# Redesigning a minibinder against HicB

The target is the pilus assembly protein HicB, from Bacteroidota.

Target sequence: MKKLKVTITITKNGAEGYICTCDYPFEHFDLGGAGSTVDEAKKDCFAFYDEMKVEYPEESFPELEVDWVYDFPSFFNHFDFLNVTKTAKYMGMSPSNFRHYAAGSKNMSQKQFMKVKEAFSKMADELKASTLTM

Starting binder sequence: MSLEGLTGEERRRAIAKERLRDTIERLSELLDYIENSGKYSEEEVKYARAQIKMAQHKLKMLIYM

Computed backbone of the complex, before any changes:
């Protein structure tokens, strides 16, 4: 059974929580979700998909292969094991500004955003190349 | 819900969110009536349930905006 490829974008659109929106044009509904955390918003999104299966039982509801897109606050809410202040220091960026970006109270410039993306890519490469011992 | 200490814009947002929650609840009451009154066909109930659930979901998303 083939999976349906979709892009789901998660954004922090207010002080209270997060929203999922989906790019795929389902016939009878717009797939989305909301919650006070990213994980809750994702669960709500899939719960709504499952509810629509009940409401439209004659339609195909394939398993979704999701490409997740996060805005900056959603990224750190989802990857909550990352310390925002320590991440800023690792990247050579202001911890104060980084905390505001992660809270959604201040926006990065495009130049700063590209710097952050490059730094995460470098971090991921370093982790993959690293060897743990007992 | 407390509005004390909120700015004019924060107060308006809080009132709007409360009205959205109230509307979702009223839609649930409407669906209960449609399902249980005996005045609607099975097909009419099925259509109304789907439309009401979709509307409630969209309103819920607005609360988090």
């Amino acid at each position: 059974m083939k999976k349906l490829k979709v892009t789901i974008t998660i954004t922090k659109n207010g002080a209270e929580g997060y929203i999922c929106t989906c790019d795929y044009p389902f016939e009878h509904f717009d797939l989305g979700g909301a919650g006070s955390t990213v994980d809750e918003a994702k669960k709500d999104c899939f719960a709504f998909y499952d509810e629509m299966k009940v409401e439209y039982p004659e339609e195909s509801f394939p398993e979704l292969e999701v490409d997740w897109v996060y805005d900056f606050p959603s990224f750190f809410n989802h990857f909550d094991f990352l310390n925002v202040t320590k991440t800023a220091k690792y990247m050579g960026m202001s911890p104060s500004n980084f905390r505001h970006y992660a809270a959604g109270s201040k926006n990065m410039s495009q130049k700063q955003f590209m710097k952050v993306k490059e730094a995460f890519s470098k971090m991921a490469d370093e982790l993959k190349a690293s060897t743990l011992t007992m | 819900m407390s509005l004390e200490g909120l700015t004019g814009e924060e107060r308006r947002r809080a009132i709007a969110k409360e009205r959205l929650r109230d509307t979702i609840e009223r839609l649930s009451e409407l669906l209960d009536y449609i399902e249980n009154s005996g005045k609607y066909s099975e097909e009419e109930v099925k259509y109304a349930r789907a439309q009401i659930k979709m509307a409630q979901h969209k309103l819920k998303m607005l609360i988090y905006m």

All structures and outcomes here are computed rather than measured, so any effect on binding is a prediction.

## Step 1: A50L, Q51N, Y64E

With A50L, Q51N and Y64E, the binder ranks far lower than the start, which remains the working design. The binder's Tyr64 originally rests against the target's Gly17, Ile19, Ala34 and Gly35, while Ala50 meets target Glu55 and Gln51 grazes target Tyr56. The variant cannot be placed reliably, but charged glutamate seems a poor substitute for a ring lying on a largely nonpolar patch.

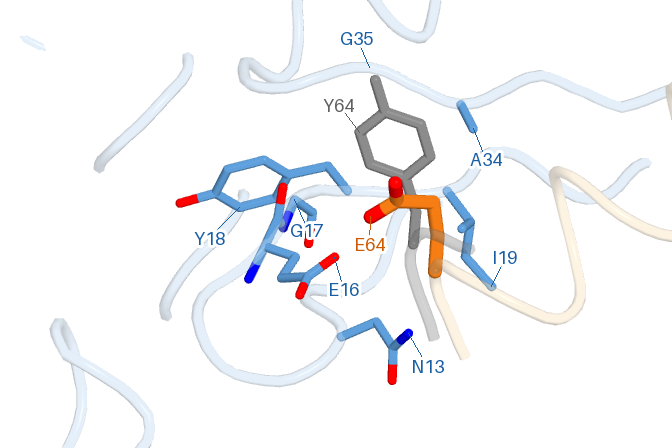
Y64E near target Gly17, Ile19, Ala34 and Gly35, with the old side chain in gray, the new one in orange and target residues in blue. In every panel, a dashed line is a polar contact in that particular model; the text counts only contacts that most of the models share.

## Step 2: K17Y, M54Y, K60I

The combination K17Y, M54Y and K60I ranks lower. It removes the lysines that form salt bridges with target Glu16 and Asp44, and puts a rigid ring where the binder's Met54 meets target Phe29 and Met52. The new arrangement is uncertain, so lost charge pairing and crowding are both possible causes.

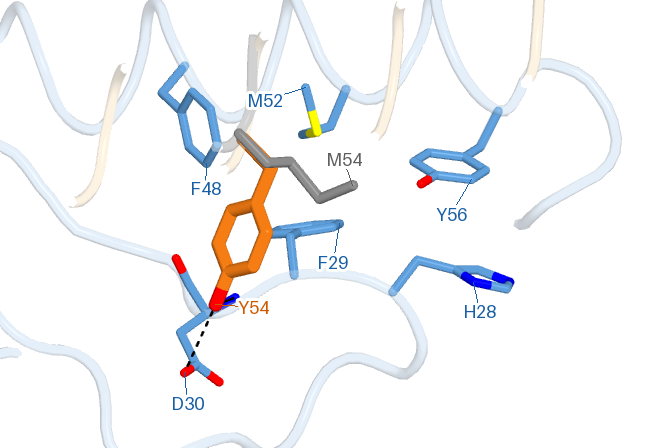
M54Y among target Phe29, Phe48, Met52 and Tyr56.

## Step 3: R49M, H57M, K58H

R49M, H57M and K58H together rank lower than the start. In the working design, binder Arg49 and Lys58 pair with target Glu55 and Asp30, and binder His57 hydrogen-bonds to the backbone of target Gly32. No dependable complex emerges for the variant, but methionine can replace neither the arginine's charge nor the histidine's hydrogen bond.

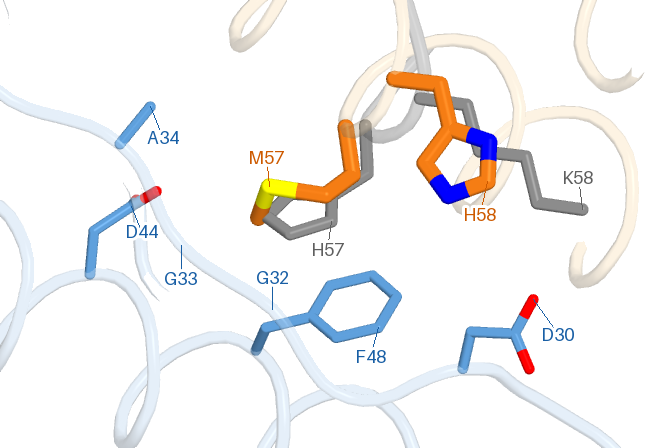
H57M and K58H beside target Asp30, Gly32 and Phe48.

## Step 4: K17L, K53I, Y64I

A design carrying K17L, K53I and Y64I ranks far lower. It gives up the charges that link binder Lys17 to target Glu16 and binder Lys53 to target Glu51 and Glu55. Isoleucine also lacks the flat face that Tyr64 offers the target's glycines. Any of these losses could matter, and the variant's placement is unresolved.

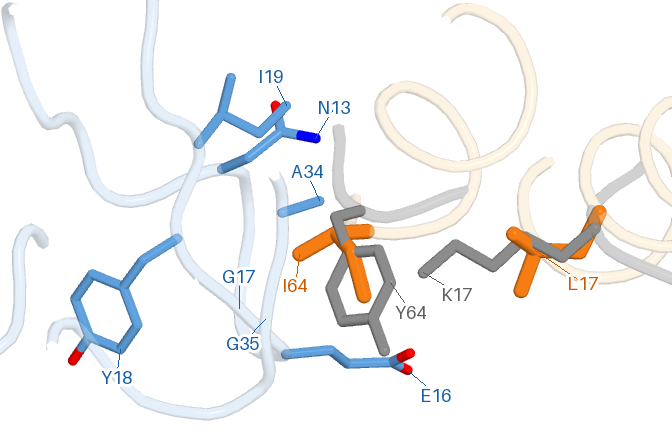
Y64I and K17L with target Glu16, Gly17, Ile19 and Gly35.

## Step 5: K46R, Q56K, H57Q

With K46R, Q56K and H57Q, the binder ranks higher and becomes the working design. Like the histidine before it, binder Gln57 hydrogen-bonds to the target's Gly32 backbone and leans on its Phe48, but it adds a hydrogen bond to target Asp44. An amide on a flexible arm is well suited to such bridging.

Binder Arg46 only brushes target Glu55, and Lys56 has no lasting partner. Elsewhere, binder Lys53 gains contact with target Met52, and binder Met54 with target His28. The glutamine offers the clearest rationale, though its share is not isolated.

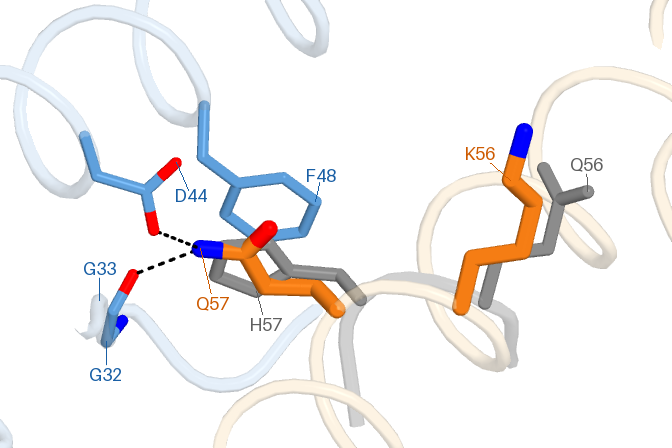
H57Q and Q56K with target Gly32, Asp44 and Phe48.

## Step 6: I34V, M65Q

Adding I34V and M65Q ranks the design higher, and both mutations carry forward. Binder position 34, in the first helix, makes no persistent target contact as either residue. At the binder's tail, Gln65 lies against target Ile19 just as methionine does, while binder Lys53 loses its packing against target Glu55. A polar residue may suit the chain's end, but the contacts do not explain the gain.

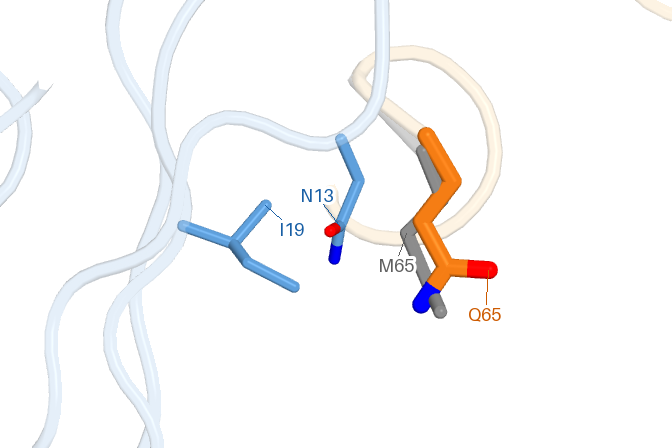
M65Q next to target Asn13 and Ile19.

## Step 7: A50Y, M54Y

The pair A50Y and M54Y ranks far lower. Binder Tyr50 keeps alanine's contacts with target Glu55 and Tyr56, and reaches the target's Met52 and His28 backbone too. Binder Tyr54 retains only target Phe29 from methionine's partners, adding Phe48 and a hydrogen bond to the Asp30 backbone. Meanwhile, binder Lys53 stops pressing against target Glu51 and Met52. The rings may be too bulky for the helix to seat well, despite their new hydrogen bonds.

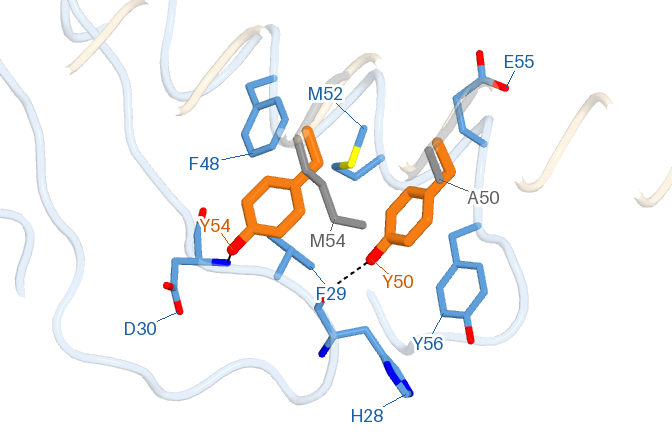
M54Y and A50Y among target His28, Phe29, Asp30, Met52 and Tyr56.

## Step 8: K17R, M54Q, K60L

K17R, M54Q and K60L leave the design ranked far lower. Binder Arg17 preserves the salt bridge to target Glu16. Binder Gln54 hydrogen-bonds to the target's His28 backbone and Tyr56, but sits among its hydrophobic Phe29, Phe48 and Met52. Binder Leu60 still touches target Ala34 and loses the bridge to Asp44. Burying an amide and abandoning a charge pair are both plausible costs.

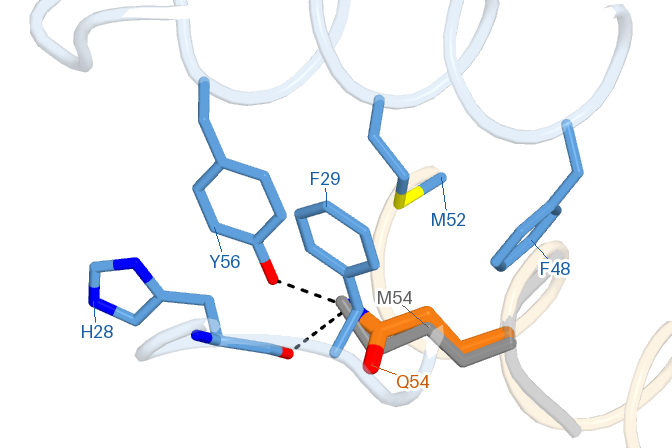
M54Q surrounded by target His28, Phe29, Phe48, Met52 and Tyr56.

## Step 9: A50I, Q57D, I63M

The variant with A50I, Q57D and I63M ranks far lower. Its position on the target is unclear, so the old contacts are the only guide. Binder Gln57 hydrogen-bonds to target Asp44, which an aspartate would probably repel. Isoleucine at binder position 50 may crowd target Glu55 and Tyr56, whereas binder Ile63 has only a glancing contact with target Glu16 to lose.

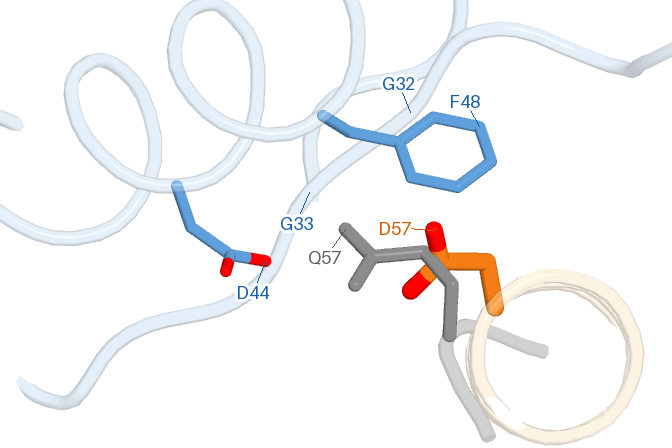
Q57D near target Gly32, Asp44 and Phe48.

## Step 10: M54I, I63M

M54I with I63M ranks higher, and both join the working design. Binder Ile54 keeps target Phe29 and Met52 as neighbors but drops methionine's contacts with His28 and Tyr56. Binder Met63 has no regular partner. Binder Lys53 also loses packing against target Glu51 and Met52, and binder Lys58 its bridge to target Asp30.

These losses do not account for a gain. One possibility is that compact, less flexible isoleucine fits the hydrophobic patch while giving up less freedom of motion.

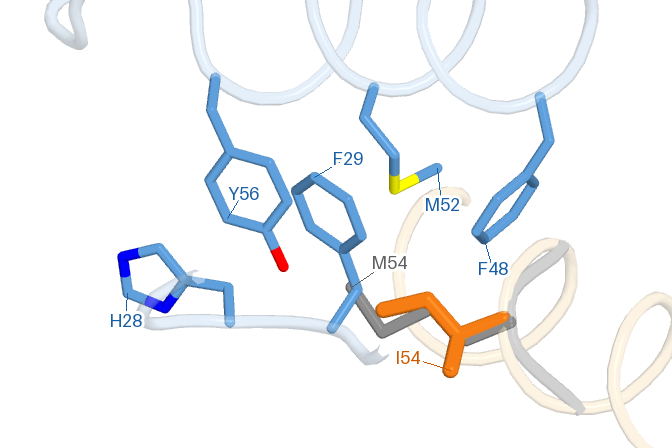
M54I with target Phe29, Phe48 and Met52.

## Step 11: I52V, M63I

After I52V and M63I, the binder ranks higher and takes over as the working design, with position 63 back to its original residue. Neither site engages the target consistently, before or after. However, binder Arg46 now settles against target Glu55 and Pro57, and binder Lys53 regains target Glu51. The effect may be indirect, through a shift in how the second helix sits.

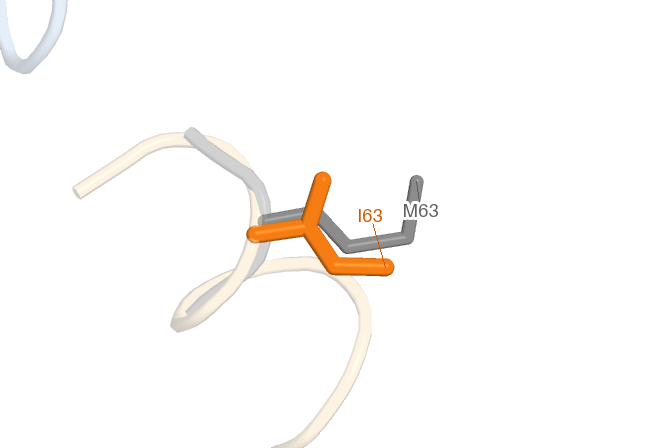
M63I, with no target residue near enough to be drawn.

## Step 12: R46T, K60F

R46T plus K60F ranks far lower. The variant has no trustworthy docked arrangement. Threonine is probably too short to match binder Arg46 against target Glu55 and Pro57, and phenylalanine cannot reproduce the salt bridge from binder Lys60 to target Asp44.

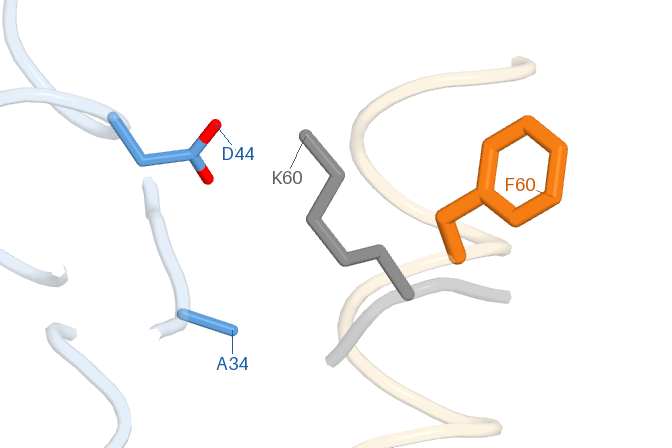
K60F laid onto the earlier design's pose, beside target Ala34 and Asp44.

## Step 13: Q57E, K60D

Introducing Q57E and K60D ranks the binder far lower. Both original side chains engage target Asp44, by a hydrogen bond and a salt bridge respectively, and both become acids. Repulsion between like charges is the natural inference, although the new complex cannot be modeled with confidence.

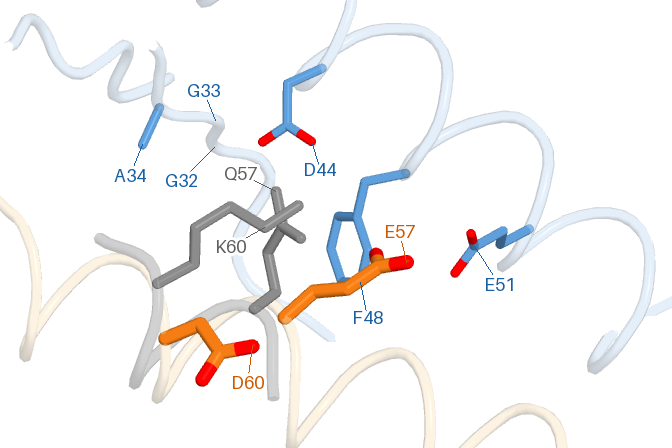
Q57E and K60D overlaid on the earlier design's pose, near target Gly32, Ala34 and Asp44.

## Step 14: K60H, Q65T

The K60H and Q65T variant ranks lower. Binder His60 hydrogen-bonds to the target's Asp44 and Ala34 backbone, but lysine's salt bridge is gone. Binder Thr65 only skims target Asn13 and Ile19, where glutamine rests against them, and binder Arg46 slips off target Glu55. Gains elsewhere, including a bridge from binder Lys17 to target Glu16, apparently do not offset the lost charge and reach.

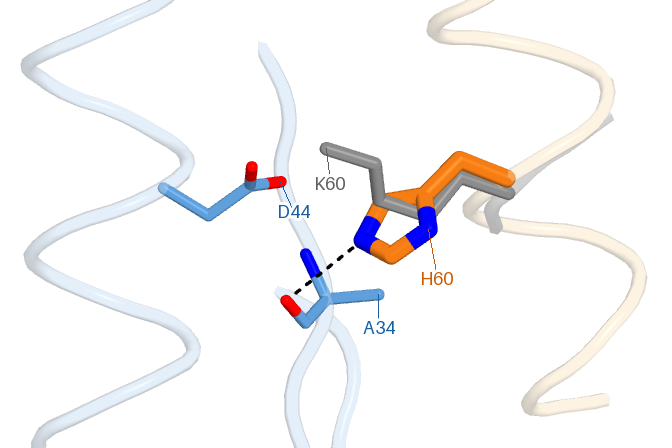
K60H alongside target Ala34 and Asp44.

## Step 15: R49S, A50I, I54A

Together, R49S, A50I and I54A rank far lower. Binder Ser49 trades arginine's salt bridge with target Glu55 for a hydrogen bond, and binder Ile50 meets the same partners as alanine. Binder Ile54 by now nestles against target Phe29, Phe48 and Met52, a cluster that alanine hardly reaches. Leaving that patch underfilled probably contributes, along with the missing charge.

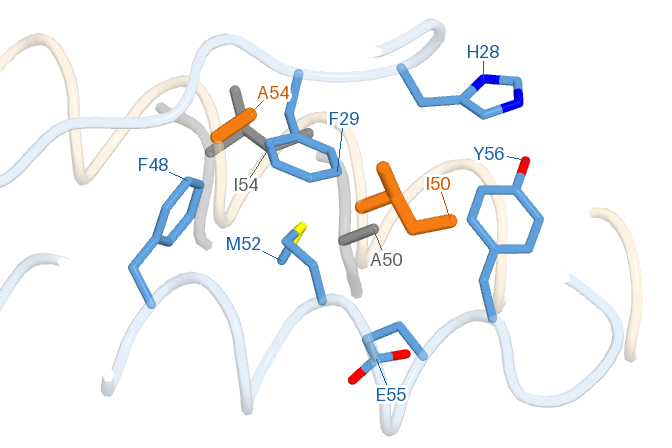
A50I and I54A with target Phe29, Phe48, Met52, Glu55 and Tyr56.

## Step 16: K53N, Q65N

With K53N and Q65N, the design ranks lower. Binder Lys53 stretches along target Glu51, Met52 and Glu55, forming a salt bridge with the last, while asparagine reaches only Glu51. Binder Asn65 hydrogen-bonds to target Asn13 but lets go of Ile19. Each shorter side chain gains a hydrogen bond, seemingly too little to repay the lost surface.

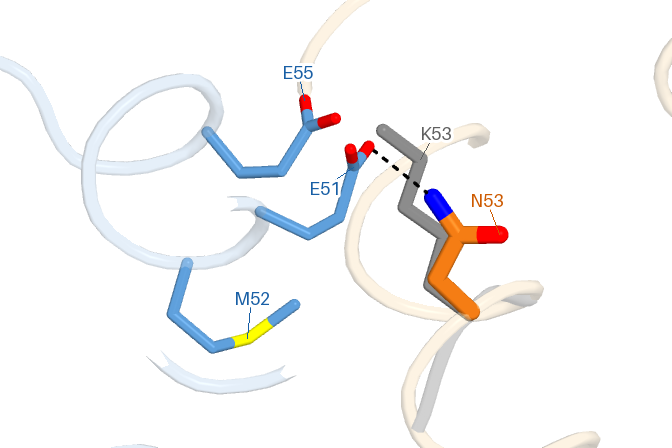
K53N facing target Glu51, Met52 and Glu55.

## Step 17: Q57F, M61E

Q57F combined with M61E ranks far lower. Phenylalanine cannot make binder Gln57's hydrogen bonds, and glutamate brings a charge to where binder Met61 covers target Gly32 and Gly33. Both look like poor matches, though the variant's geometry is too uncertain to confirm either.

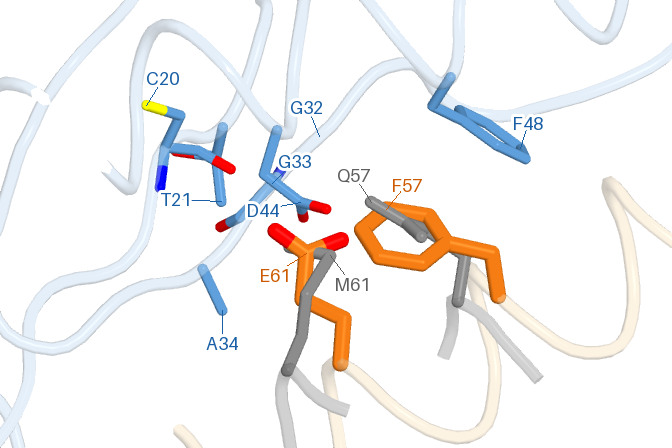
Q57F and M61E superimposed on the earlier design's pose, with target Gly32, Gly33, Asp44 and Phe48.

## Step 18: M61T, Q65F

The mutations M61T and Q65F rank the design far lower. Binder Thr61 leaves target Gly32 and Gly33, instead touching the target's Ile19 and making a backbone hydrogen bond with its Asn13. Binder Phe65 loses target Ile19 and makes only faint contact nearby. Although binder Lys58 recovers its bridge to target Asp30, uncovering the glycines and loosening the tail may cost more.

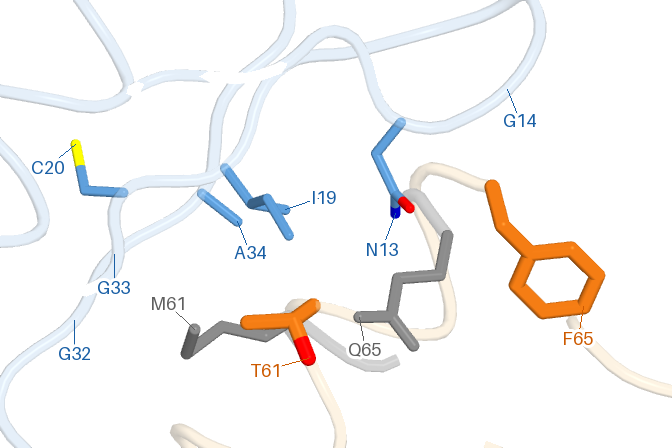
M61T and Q65F near target Asn13, Ile19, Gly32 and Gly33.

## Step 19: A16L, Q65M

A binder with A16L and Q65M ranks lower. Its position 16 has no stable target contact either way. Binder Met65 keeps target Ile19 but loses Asn13. Elsewhere, binder Arg46 loses its packing against target Glu55 and Pro57, while binder Lys17 gains a bridge to target Glu16. Like step 6, this suggests a preference for glutamine at the tail, though both comparisons include another mutation.

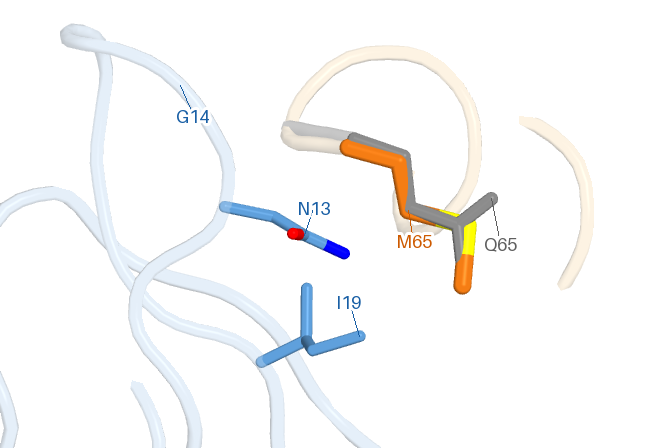
Q65M beside target Asn13, Gly14 and Ile19.

## The final design

The best design is the one from step 11, carrying I34V, K46R, I52V, M54I, Q56K, H57Q and M65Q. It ranks far higher than the start, and its interface is predicted with confidence.

Final sequence: MSLEGLTGEERRRAIAKERLRDTIERLSELLDYVENSGKYSEEEVRYARAQVKIAKQKLKMLIYQ

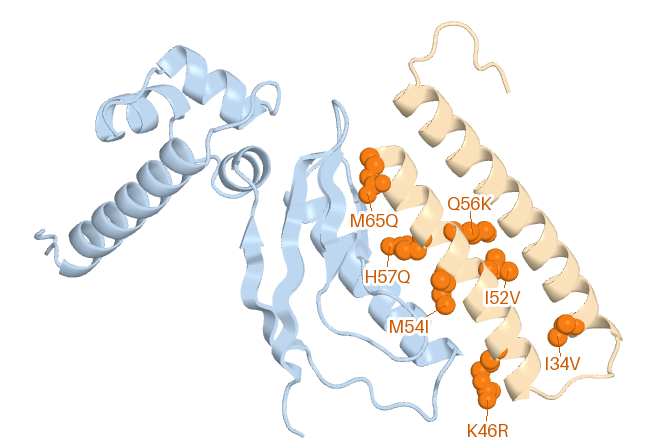
The whole final complex, with the target in pale blue, the binder in pale orange and side chains that differ from the start as orange spheres.

## What HicB wants from a binder

The predictions favor an interface carried by the binder's second helix and tail. Every step changes several residues, so preferences at single positions are inferences.

Positive side chains are favored opposite the target's acids: binder Arg49 and Lys53 at target Glu55, with binder Arg46 alongside, and binder Lys60 at target Asp44. Every variant that replaces that last lysine ranks lower. At binder position 57, the preferred residue is neutral glutamine, linking the target's Gly32 backbone and Asp44.

In the hydrophobic regions, the predictions favor a close match in size. Binder position 50 does best as alanine, and position 54 as isoleucine against target Phe29, Phe48 and Met52. The binder's Met61 and Tyr64 cover the target's glycine-rich strands, and its Gln65 reaches target Asn13 and Ile19.

On the binder, the modeled results argue against acids at 57, 60, 61 or 64, extra bulk at 50, and aromatic, polar or tiny residues at 54. They also caution against chasing hydrogen bonds, since variants that gain them while giving up a salt bridge or a snug fit repeatedly rank lower.